# Antibody Fv variants against an actinomycete carrier domain-containing protein

Target, a carrier domain-containing protein from Actinomycetes: MTMNGSQQVGTDVTATMIAALAQLLNRDAATIDANSRLFEDLGIDSTGVLELLMQLEAELDVEFDAETLEPNDFETVGALAAYVAKEAAA

Starting Fv, with the heavy chain (HC) and light chain (LC) each numbered sequentially: VH: QVQLQESGPGLVKPSETLSLTCTVSGGSISRYELTWIRQPPGKGLEWIGYIFLGGFANYNPSLKSRVTISVDTSKSQFSLKLSSVTAADTAVYYCATVVHYSGDSGHPKIVWGHGTTVTVSS VL: DIQMTQSPSSVSASVGDRVTITCRASQGNSNGSAWYQQKPGKAPKLLIYAADILQSGVPSRFSGSGSGTDFTLTISSLQPEDFATYYCQQKSSTGITFGQGTKVEIK

Predicted complex (target, then binder):
């Protein structure tokens, strides 16, 4: 069964995000999952977050409103992926 | 082309609050990393802190209890407040930012202000 | 919190000399080190980022190397305009740390 468009985009966003994080952080994608904490577990910095968002905008052909981001959106890979999927569906 | 300029008082009395503003022209600061760095006379560079995405801040642990960085995107400005200053806070203060351009060479562009001297003296 | 230990604190060298500056971080990360040049009265200028990538407009006599905790800036043939102070810098999820600086002086 095919997922609906929003669930398909959300699933694609998480996979895309993990791949981008693995590349940016030079680590094995298998060590990253939706529960990984962006700062505490993965050690991404502010430049990495800005680069990640730019990569996702390009890959998903969308433009995010950075002012709608909240601290909880950066808690985990899954939380940020949910934010990005919501912005891409709008 | 993005340009940065620091402004604020050059002389601050001990125990008071040092307050500086950086004005950013030639770009939009909502996506920039917005940074303050200082350099005491004859000494090296010391990172004070940065803020990005309009509200996410990291501060140098040695200064964290005394420092606040804030952003006013409508004025294209960001500011530094450092409370309870002493003579040890005398330095040149720089603002700086990392600017990312869509479709550019992929090199980061770091833009620095000119620096402003702040002296803490009675 | 990452500590950066930069050495030497100064180098006395002649035009044409090869100059090597090292920097050691207390913790490794995947971001690599950046290197800055600063001349008196001026803001620092980025030379190298991500350990070994030369910034646009920087002469090819500058190069960087290293990974993990150990990083090196090399000037292959020192020029008169290269007399300056050099800083390494590393960034983590919690902030930025600069090395203490290396002053390159004419012998």
């Amino acid at each position: 069964m095919t997922m609906n468009g929003s669930q398909q985009v959300g699933t694609d966003v998480t996979a895309t995000m993990i791949a981008a994080l693995a590349q940016l952080l030079n680590r094995d994608a298998a060590t990253i999952d939706a529960n990984s904490r962006l700062f505490e577990d993965l050690g991404i910095d502010s430049t990495g977050v800005l680069e990640l968002l730019m990569q996702l905008e390009a890959e998903l052909d969308v433009e995010f409103d950075a002012e709608t981001l909240e601290p909880n959106d950066f808690e985990t890979v899954g939380a940020l992926a949910a934010y990005v999927a919501k912005e891409a569906a709008a | 082309q993005v340009q940065l300029q620091e402004s604020g008082p050059g002389l601050v009395k001990p125990s008071e609050t040092l307050s500086l503003t950086c004005t950013v022209s030639g770009g939009s600061i909502s996506r920039y990393e917005l940074t303050w760095i200082r350099q005491p006379p004859g000494k090296g560079l010391e990172w004070i802190g940065y803020i990005f995405l309009g509200g996410f801040a990291n501060y140098n642990p040695s200064l964290k209890s005394r420092v606040t960085i804030s952003v006013d995107t409508s004025k294209s400005q960001f500011s530094l407040k450092l409370s309870s200053v002493t003579a040890a806070d005398t330095a040149v203060y720089y603002c700086a930012t990392v600017v990312h351009y869509s479709g550019d060479s992929g090199h980061p562009k770091i833009v620095w202000g000119h620096g402003t001297t702040v002296t803490v003296s009675s | 919190d990452i500590q950066m230990t930069q050495s030497p604190s100064s180098v006395s060298a002649s035009v044409g000399d090869r100059v090597t500056i090292t920097c050691r971080a207390s913790q490794g990360n995947s971001n690599g080190s950046a290197w800055y040049q600063q001349k008196p009265g001026k803001a620092p200028k980025l030379l190298i980022y991500a350990a070994d990538i030369l910034q646009s407009g920087v002469p090819s006599r500058f190069s960087g190397s290293g990974s993990g905790t150990d990083f090196t800036l090399t000037i292959s043939s020192l020029q008169p305009e290269d007399f300056a102070t050099y800083y390494c810098q590393q960034k983590s999820s919690t902030g930025i740390t600069f090395g203490q600086g290396t002053k390159v002086e004419i012998k």

All structures and verdicts here come from computed predictions, not from measurements of binding.

## CDR-H2 and the surface around target S46

The first variant combined HC Y50→F, F52→I and F56→W, and it was a far poorer predicted binder than the starting design, our initial incumbent. HC Y50 had rested against target S46, HC F52 against target S46 and V49, and HC F56 against target E70, P71 and F74. The variant could not be placed reliably, so the responsible substitution remained unknown, but keeping these positions hydrophobic was evidently not enough.

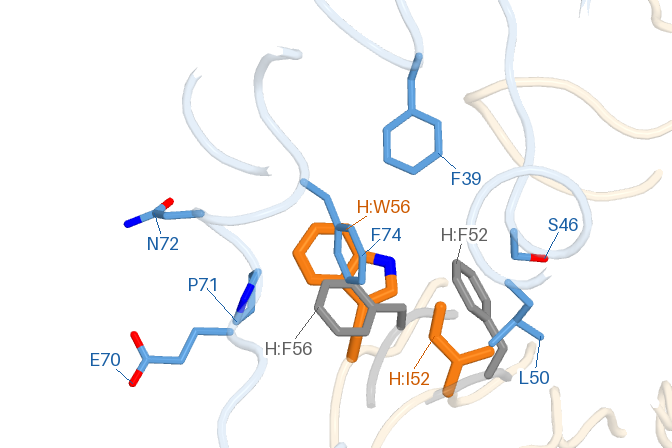
HC F56→W and F52→I near target S46, P71 and F74, with old side chains gray, new ones orange and target residues blue. Each close-up shows one of several predicted models, with close polar atoms joined by dashes; a bond that most other predictions lack is treated as absent in the text.

HC F52→L with LC I96→T was predicted to destabilize the complex greatly. The first removed the ring lying against target S46 and V49; the second put a polar group at a position lacking steady target contact. With no trustworthy pose, their effects could not be separated.

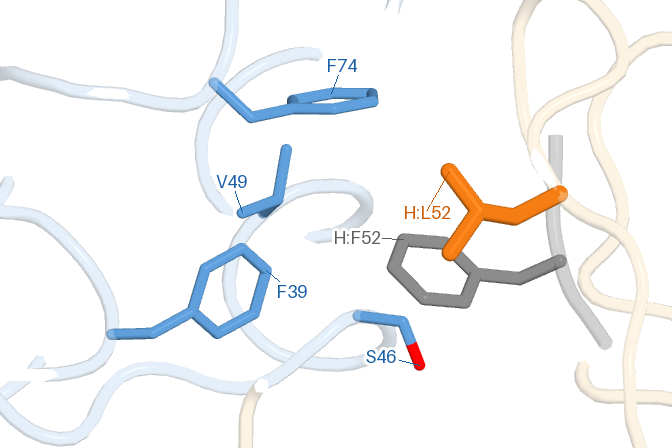
HC F52→L beside target F39, S46, V49 and F74.

## CDR-H1 and target E57

HC R31→L and Y32→E produced a poorer predicted binder. HC R31 had formed a salt bridge with target E57 and a hydrogen bond to the backbone of target F64. Leucine could offer neither and settled against target A66. HC E32 lost the tyrosine's faint contact with target L50, and HC H100 stopped packing against target E51. Losing the arginine's polar bonds was a plausible, though unisolated, cause.

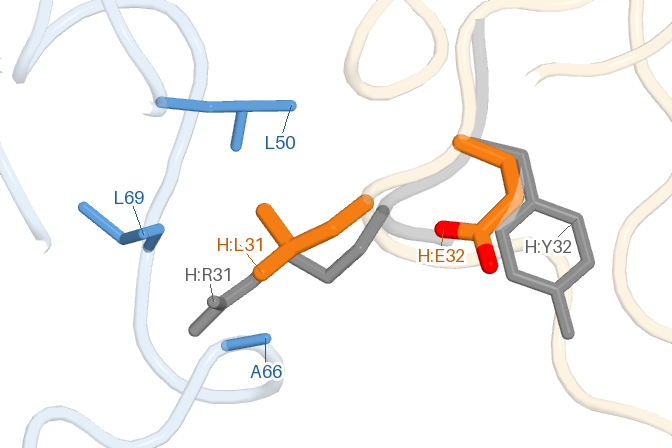
HC R31→L and Y32→E near target L50, A66 and L69, with the old binder laid onto the new pose.

## Where CDR-H2 and the light chain meet the target

Pairing HC F56→E with LC S93→V gave a much poorer predicted binder. No dependable pose emerged, but glutamate may have been ill-suited to a site bordered by nonpolar target P71 and F74 and acidic target E70. Branched valine may also have fitted badly where LC S93 had nestled against target F39 and G43.

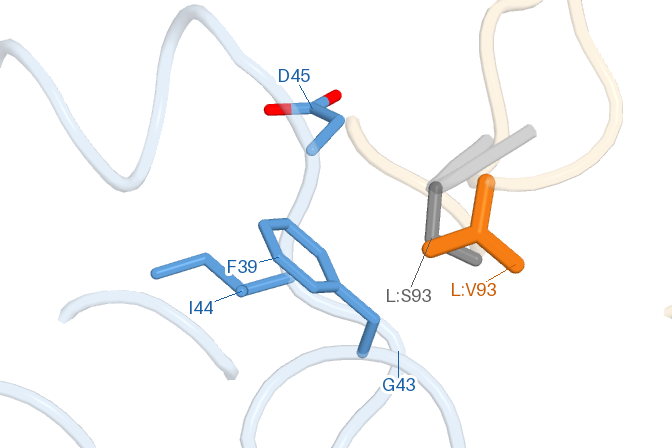
LC S93→V beside target F39, G43 and D45, with the variant laid onto the earlier pose.

Together, HC L53→G, LC N31→G and LC S93→R were predicted to destabilize the complex severely. The glycines deleted a side chain packed among target L50, L53, L69 and F74, and another that hydrogen-bonded to target D45. Arginine added bulk and charge beside target F39. Any of these could have mattered, and the modelled pose was too uncertain to say which.

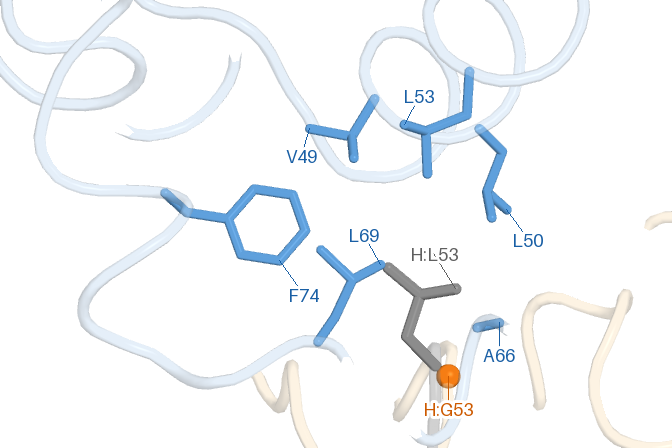
HC L53→G near target L50, L53, L69 and F74, with the variant laid onto the earlier pose.

The variant carrying HC Y50→H and L53→K was a far poorer predicted binder. Histidine shortened the side chain facing target S46, while lysine brought a charge to the hydrophobic patch around target L53. Burying an unpaired charge is costly, a reasonable guess at the cause given that no reliable pose was found.

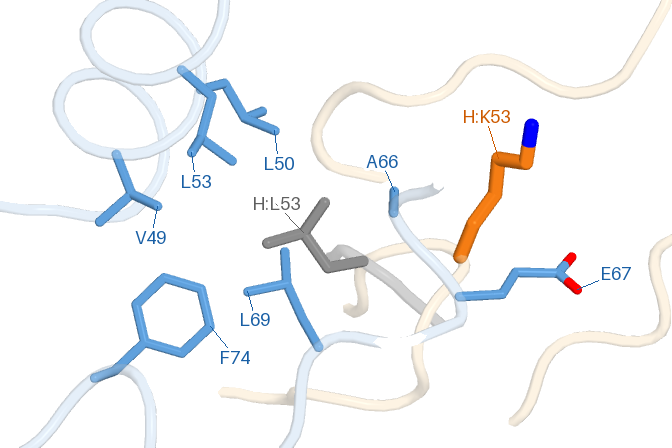
HC L53→K near target L50, L53, L69 and F74, with the variant laid onto the earlier pose.

HC Y50→H, HC F56→I and LC S93→T were jointly predicted to destabilize the complex. Isoleucine and threonine both branch close to the backbone, which may have hindered packing against target P71 and F39, respectively. The pose was again uncertain, and the starting design remained the incumbent.

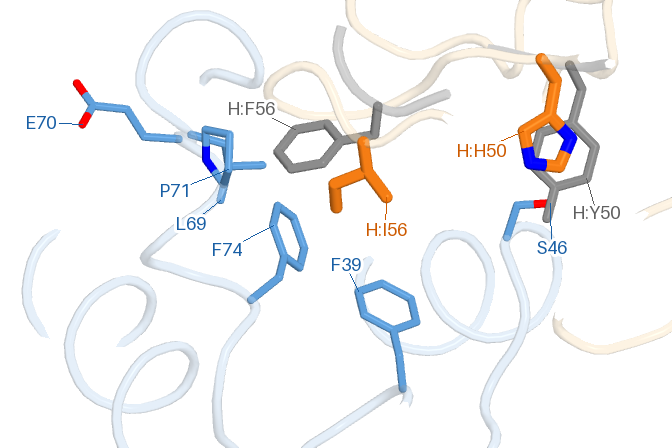
HC F56→I and Y50→H near target F39, S46, P71 and F74.

## The hydrophobic face around target F74

With HC F56→L and S102→R, the Fv became a better predicted binder, and this variant became the incumbent. HC L56 kept the contacts with target P71 and F74 and exchanged target E70 for F39, a more natural partner for a nonpolar side chain. HC 102 made no steady contact before or after, and HC H100 lost its packing on target E51. Leucine offered the more visible explanation, although arginine might have contributed long-range attraction to this acidic target.

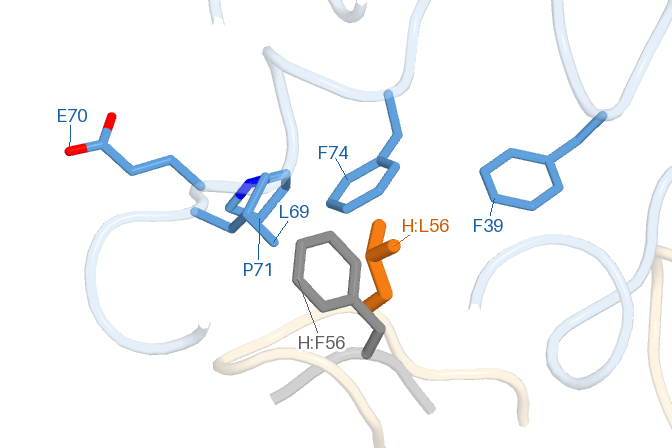
HC F56→L among target F39, E70, P71 and F74.

HC L53→F, N58→Y and G103→R made a poorer predicted binder than that incumbent. HC F53 retained target L50, L53 and F74 and added A66 and L69. HC Y58 newly reached target F39, while HC 103 still had no steady partner. These contacts did not explain the decline: touching more of the target need not mean fitting it better.

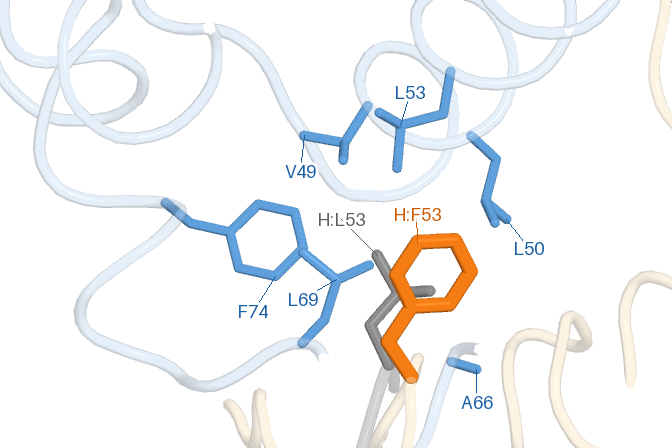
HC L53→F among target L50, L53, A66, L69 and F74.

The combination of HC L53→M and LC K91→N was predicted to destabilize the complex. Methionine stayed on target L53 but traded target L50 and F74 for A66 and L69. LC N91 kept the lysine's packing on target D45 and hydrogen bond to T47, but lost the bond to target S46. Elsewhere, HC P108 gained target T47 and HC L56 lost target P71. The missing hydrogen bond may have contributed.

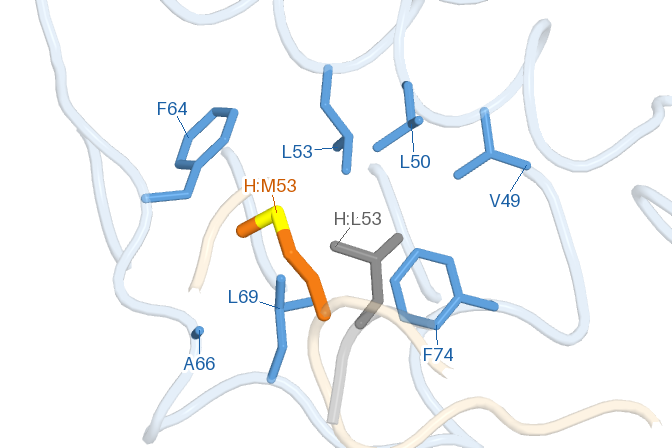
HC L53→M among target L50, L53, A66, L69 and F74.

HC Y32→F, together with the reversions HC L56→F and R102→S, yielded a poorer predicted binder. HC F56 contacted target P71 and F74 but not F39, HC S102 only grazed target M54, and HC 32 had no steady contact either way. This supported the value of HC L56 and R102 as a pair, without distinguishing between them.

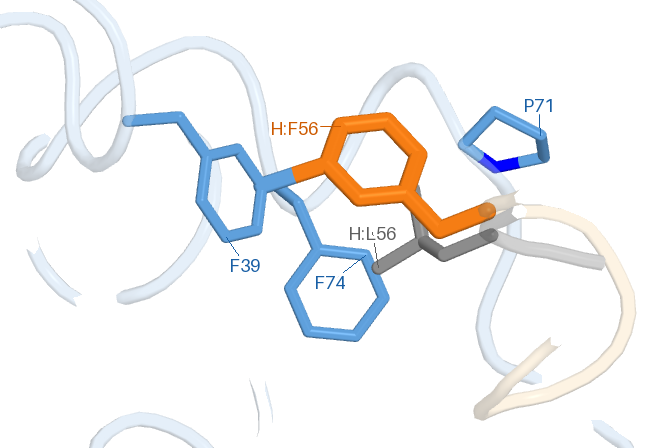
HC L56→F beside target F39, P71 and F74.

## The span from HC 50 to HC 55

HC Y50→W and F52→L were predicted to stabilize the complex, and both were carried forward. The larger tryptophan kept target S46 and reached F39. HC L52 gave up target F39, kept S46 and V49, and gained L50, while HC L53 shifted from target L50 and F74 toward A66. Since HC F52→L had fared badly alongside LC I96→T, context seemed to matter; perhaps the smaller leucine made room for tryptophan.

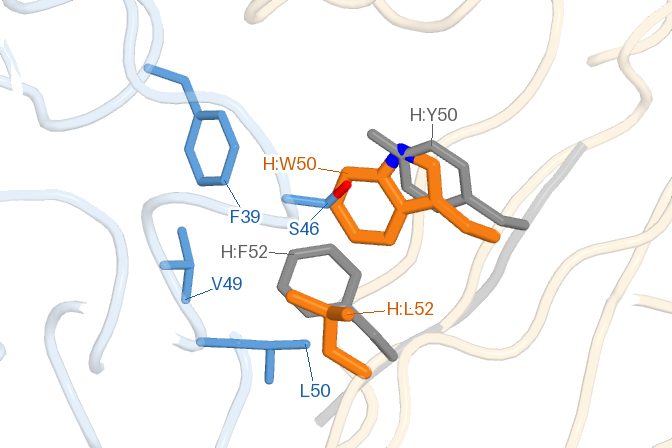
HC F52→L and Y50→W beside target F39, S46, V49 and L50.

A much poorer predicted binder resulted from HC G54→D, HC G55→S and LC S92→N. HC G54 had skimmed target A66, L69, E70 and P71, whereas aspartate made no steady contact. HC S55 only brushed target L69 and P71, LC 92 still grazed target D45, and HC L53 regained target F74. These modest changes hardly accounted for the drop. The loop may have needed glycine's flexibility, or target E70 may have repelled the aspartate.

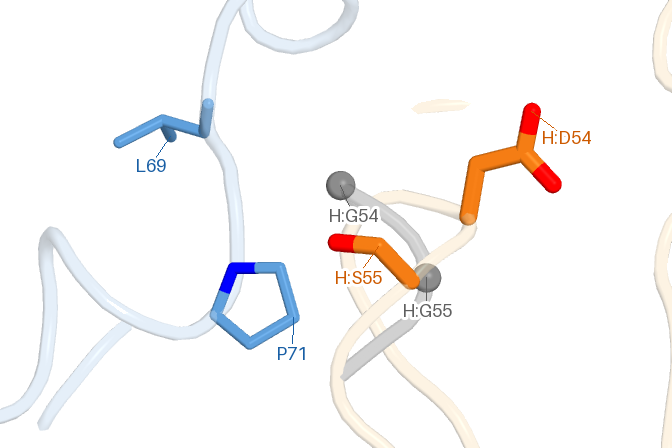
HC G54→D and G55→S near target L69 and P71, with the old binder laid onto the new pose.

## CDR-H1 and CDR-L3 across the interface

HC R31→A, LC K91→N and LC S93→T were predicted to destabilize the complex greatly. Alanine lost the bonds to target E57 and F64, LC N91 lost the hydrogen bond to target S46, and LC T93 kept target G43 but not F39. The pose shifted: HC L52 left target V49 and L50, HC V98 met target L50, and HC P108 met target E51 and M54. The polar bonds may therefore have helped fix the Fv's orientation.

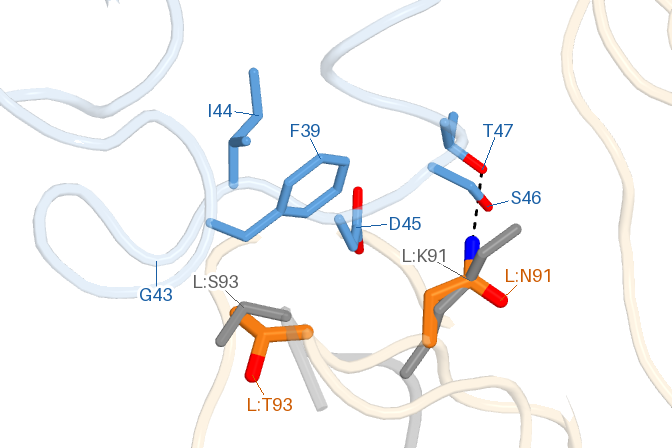
LC K91→N and S93→T beside target F39, G43, D45, S46 and T47.

HC Y32→D, HC L53→M and LC K91→N gave a better predicted binder, which replaced the incumbent. HC M53 kept target L53, A66 and L69 and also reached F64, plausibly helped by its long, flexible side chain. LC N91 stayed against target D45, this time keeping the hydrogen bond to S46 and losing the one to T47. HC 32 merely grazed target L50 before and after. The methionine and asparagine had fared worse without HC D32, W50 and L52, so their value apparently depended on their surroundings.

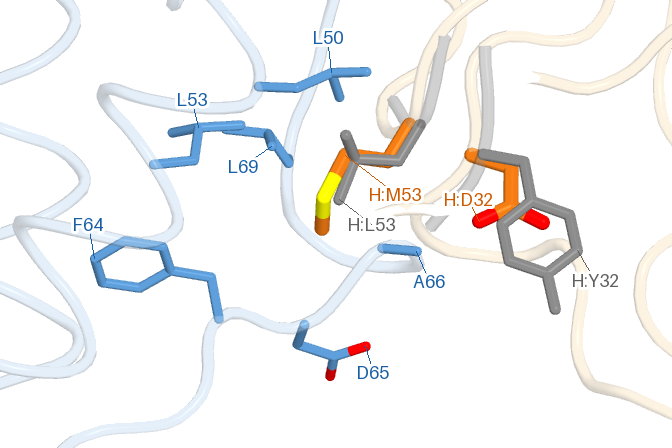
HC L53→M and Y32→D near target L50, L53, F64, A66 and L69.

## What this target wants from a binder

The best design carried HC Y32→D, Y50→W, F52→L, L53→M, F56→L and S102→R, plus LC K91→N. It was a far better predicted binder than the start, with a confidently modelled interface.

Its sequence: VH: QVQLQESGPGLVKPSETLSLTCTVSGGSISRDELTWIRQPPGKGLEWIGWILMGGLANYNPSLKSRVTISVDTSKSQFSLKLSSVTAADTAVYYCATVVHYRGDSGHPKIVWGHGTTVTVSS VL: DIQMTQSPSSVSASVGDRVTITCRASQGNSNGSAWYQQKPGKAPKLLIYAADILQSGVPSRFSGSGSGTDFTLTISSLQPEDFATYYCQQNSSTGITFGQGTKVEIK

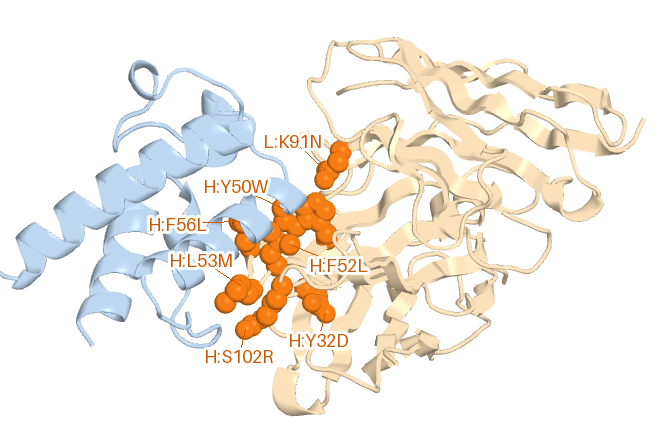
The whole final complex, with the target pale blue, the binder pale orange and side chains differing from the start as orange spheres.

The predictions favored a hydrophobic CDR-H2: tryptophan at HC 50 against target F39 and S46, leucine at HC 52 against target V49 and L50, methionine at HC 53 against target L53, F64, A66 and L69, and leucine at HC 56 against target F39 and F74.

Around this core, they favored arginine at HC 31 for target E57 and the F64 backbone, hydrogen bonds to target S46 from HC E33 and LC N91, and a small serine at LC 93 beside target F39 and G43. HC H100, never varied, packed against target M54.

They disfavored variants that removed HC R31, put charge at HC 53 or 56, replaced the HC 54 and 55 glycines, or enlarged LC 93. Because substitutions always came in groups, these preferences are best read as guidance about combinations.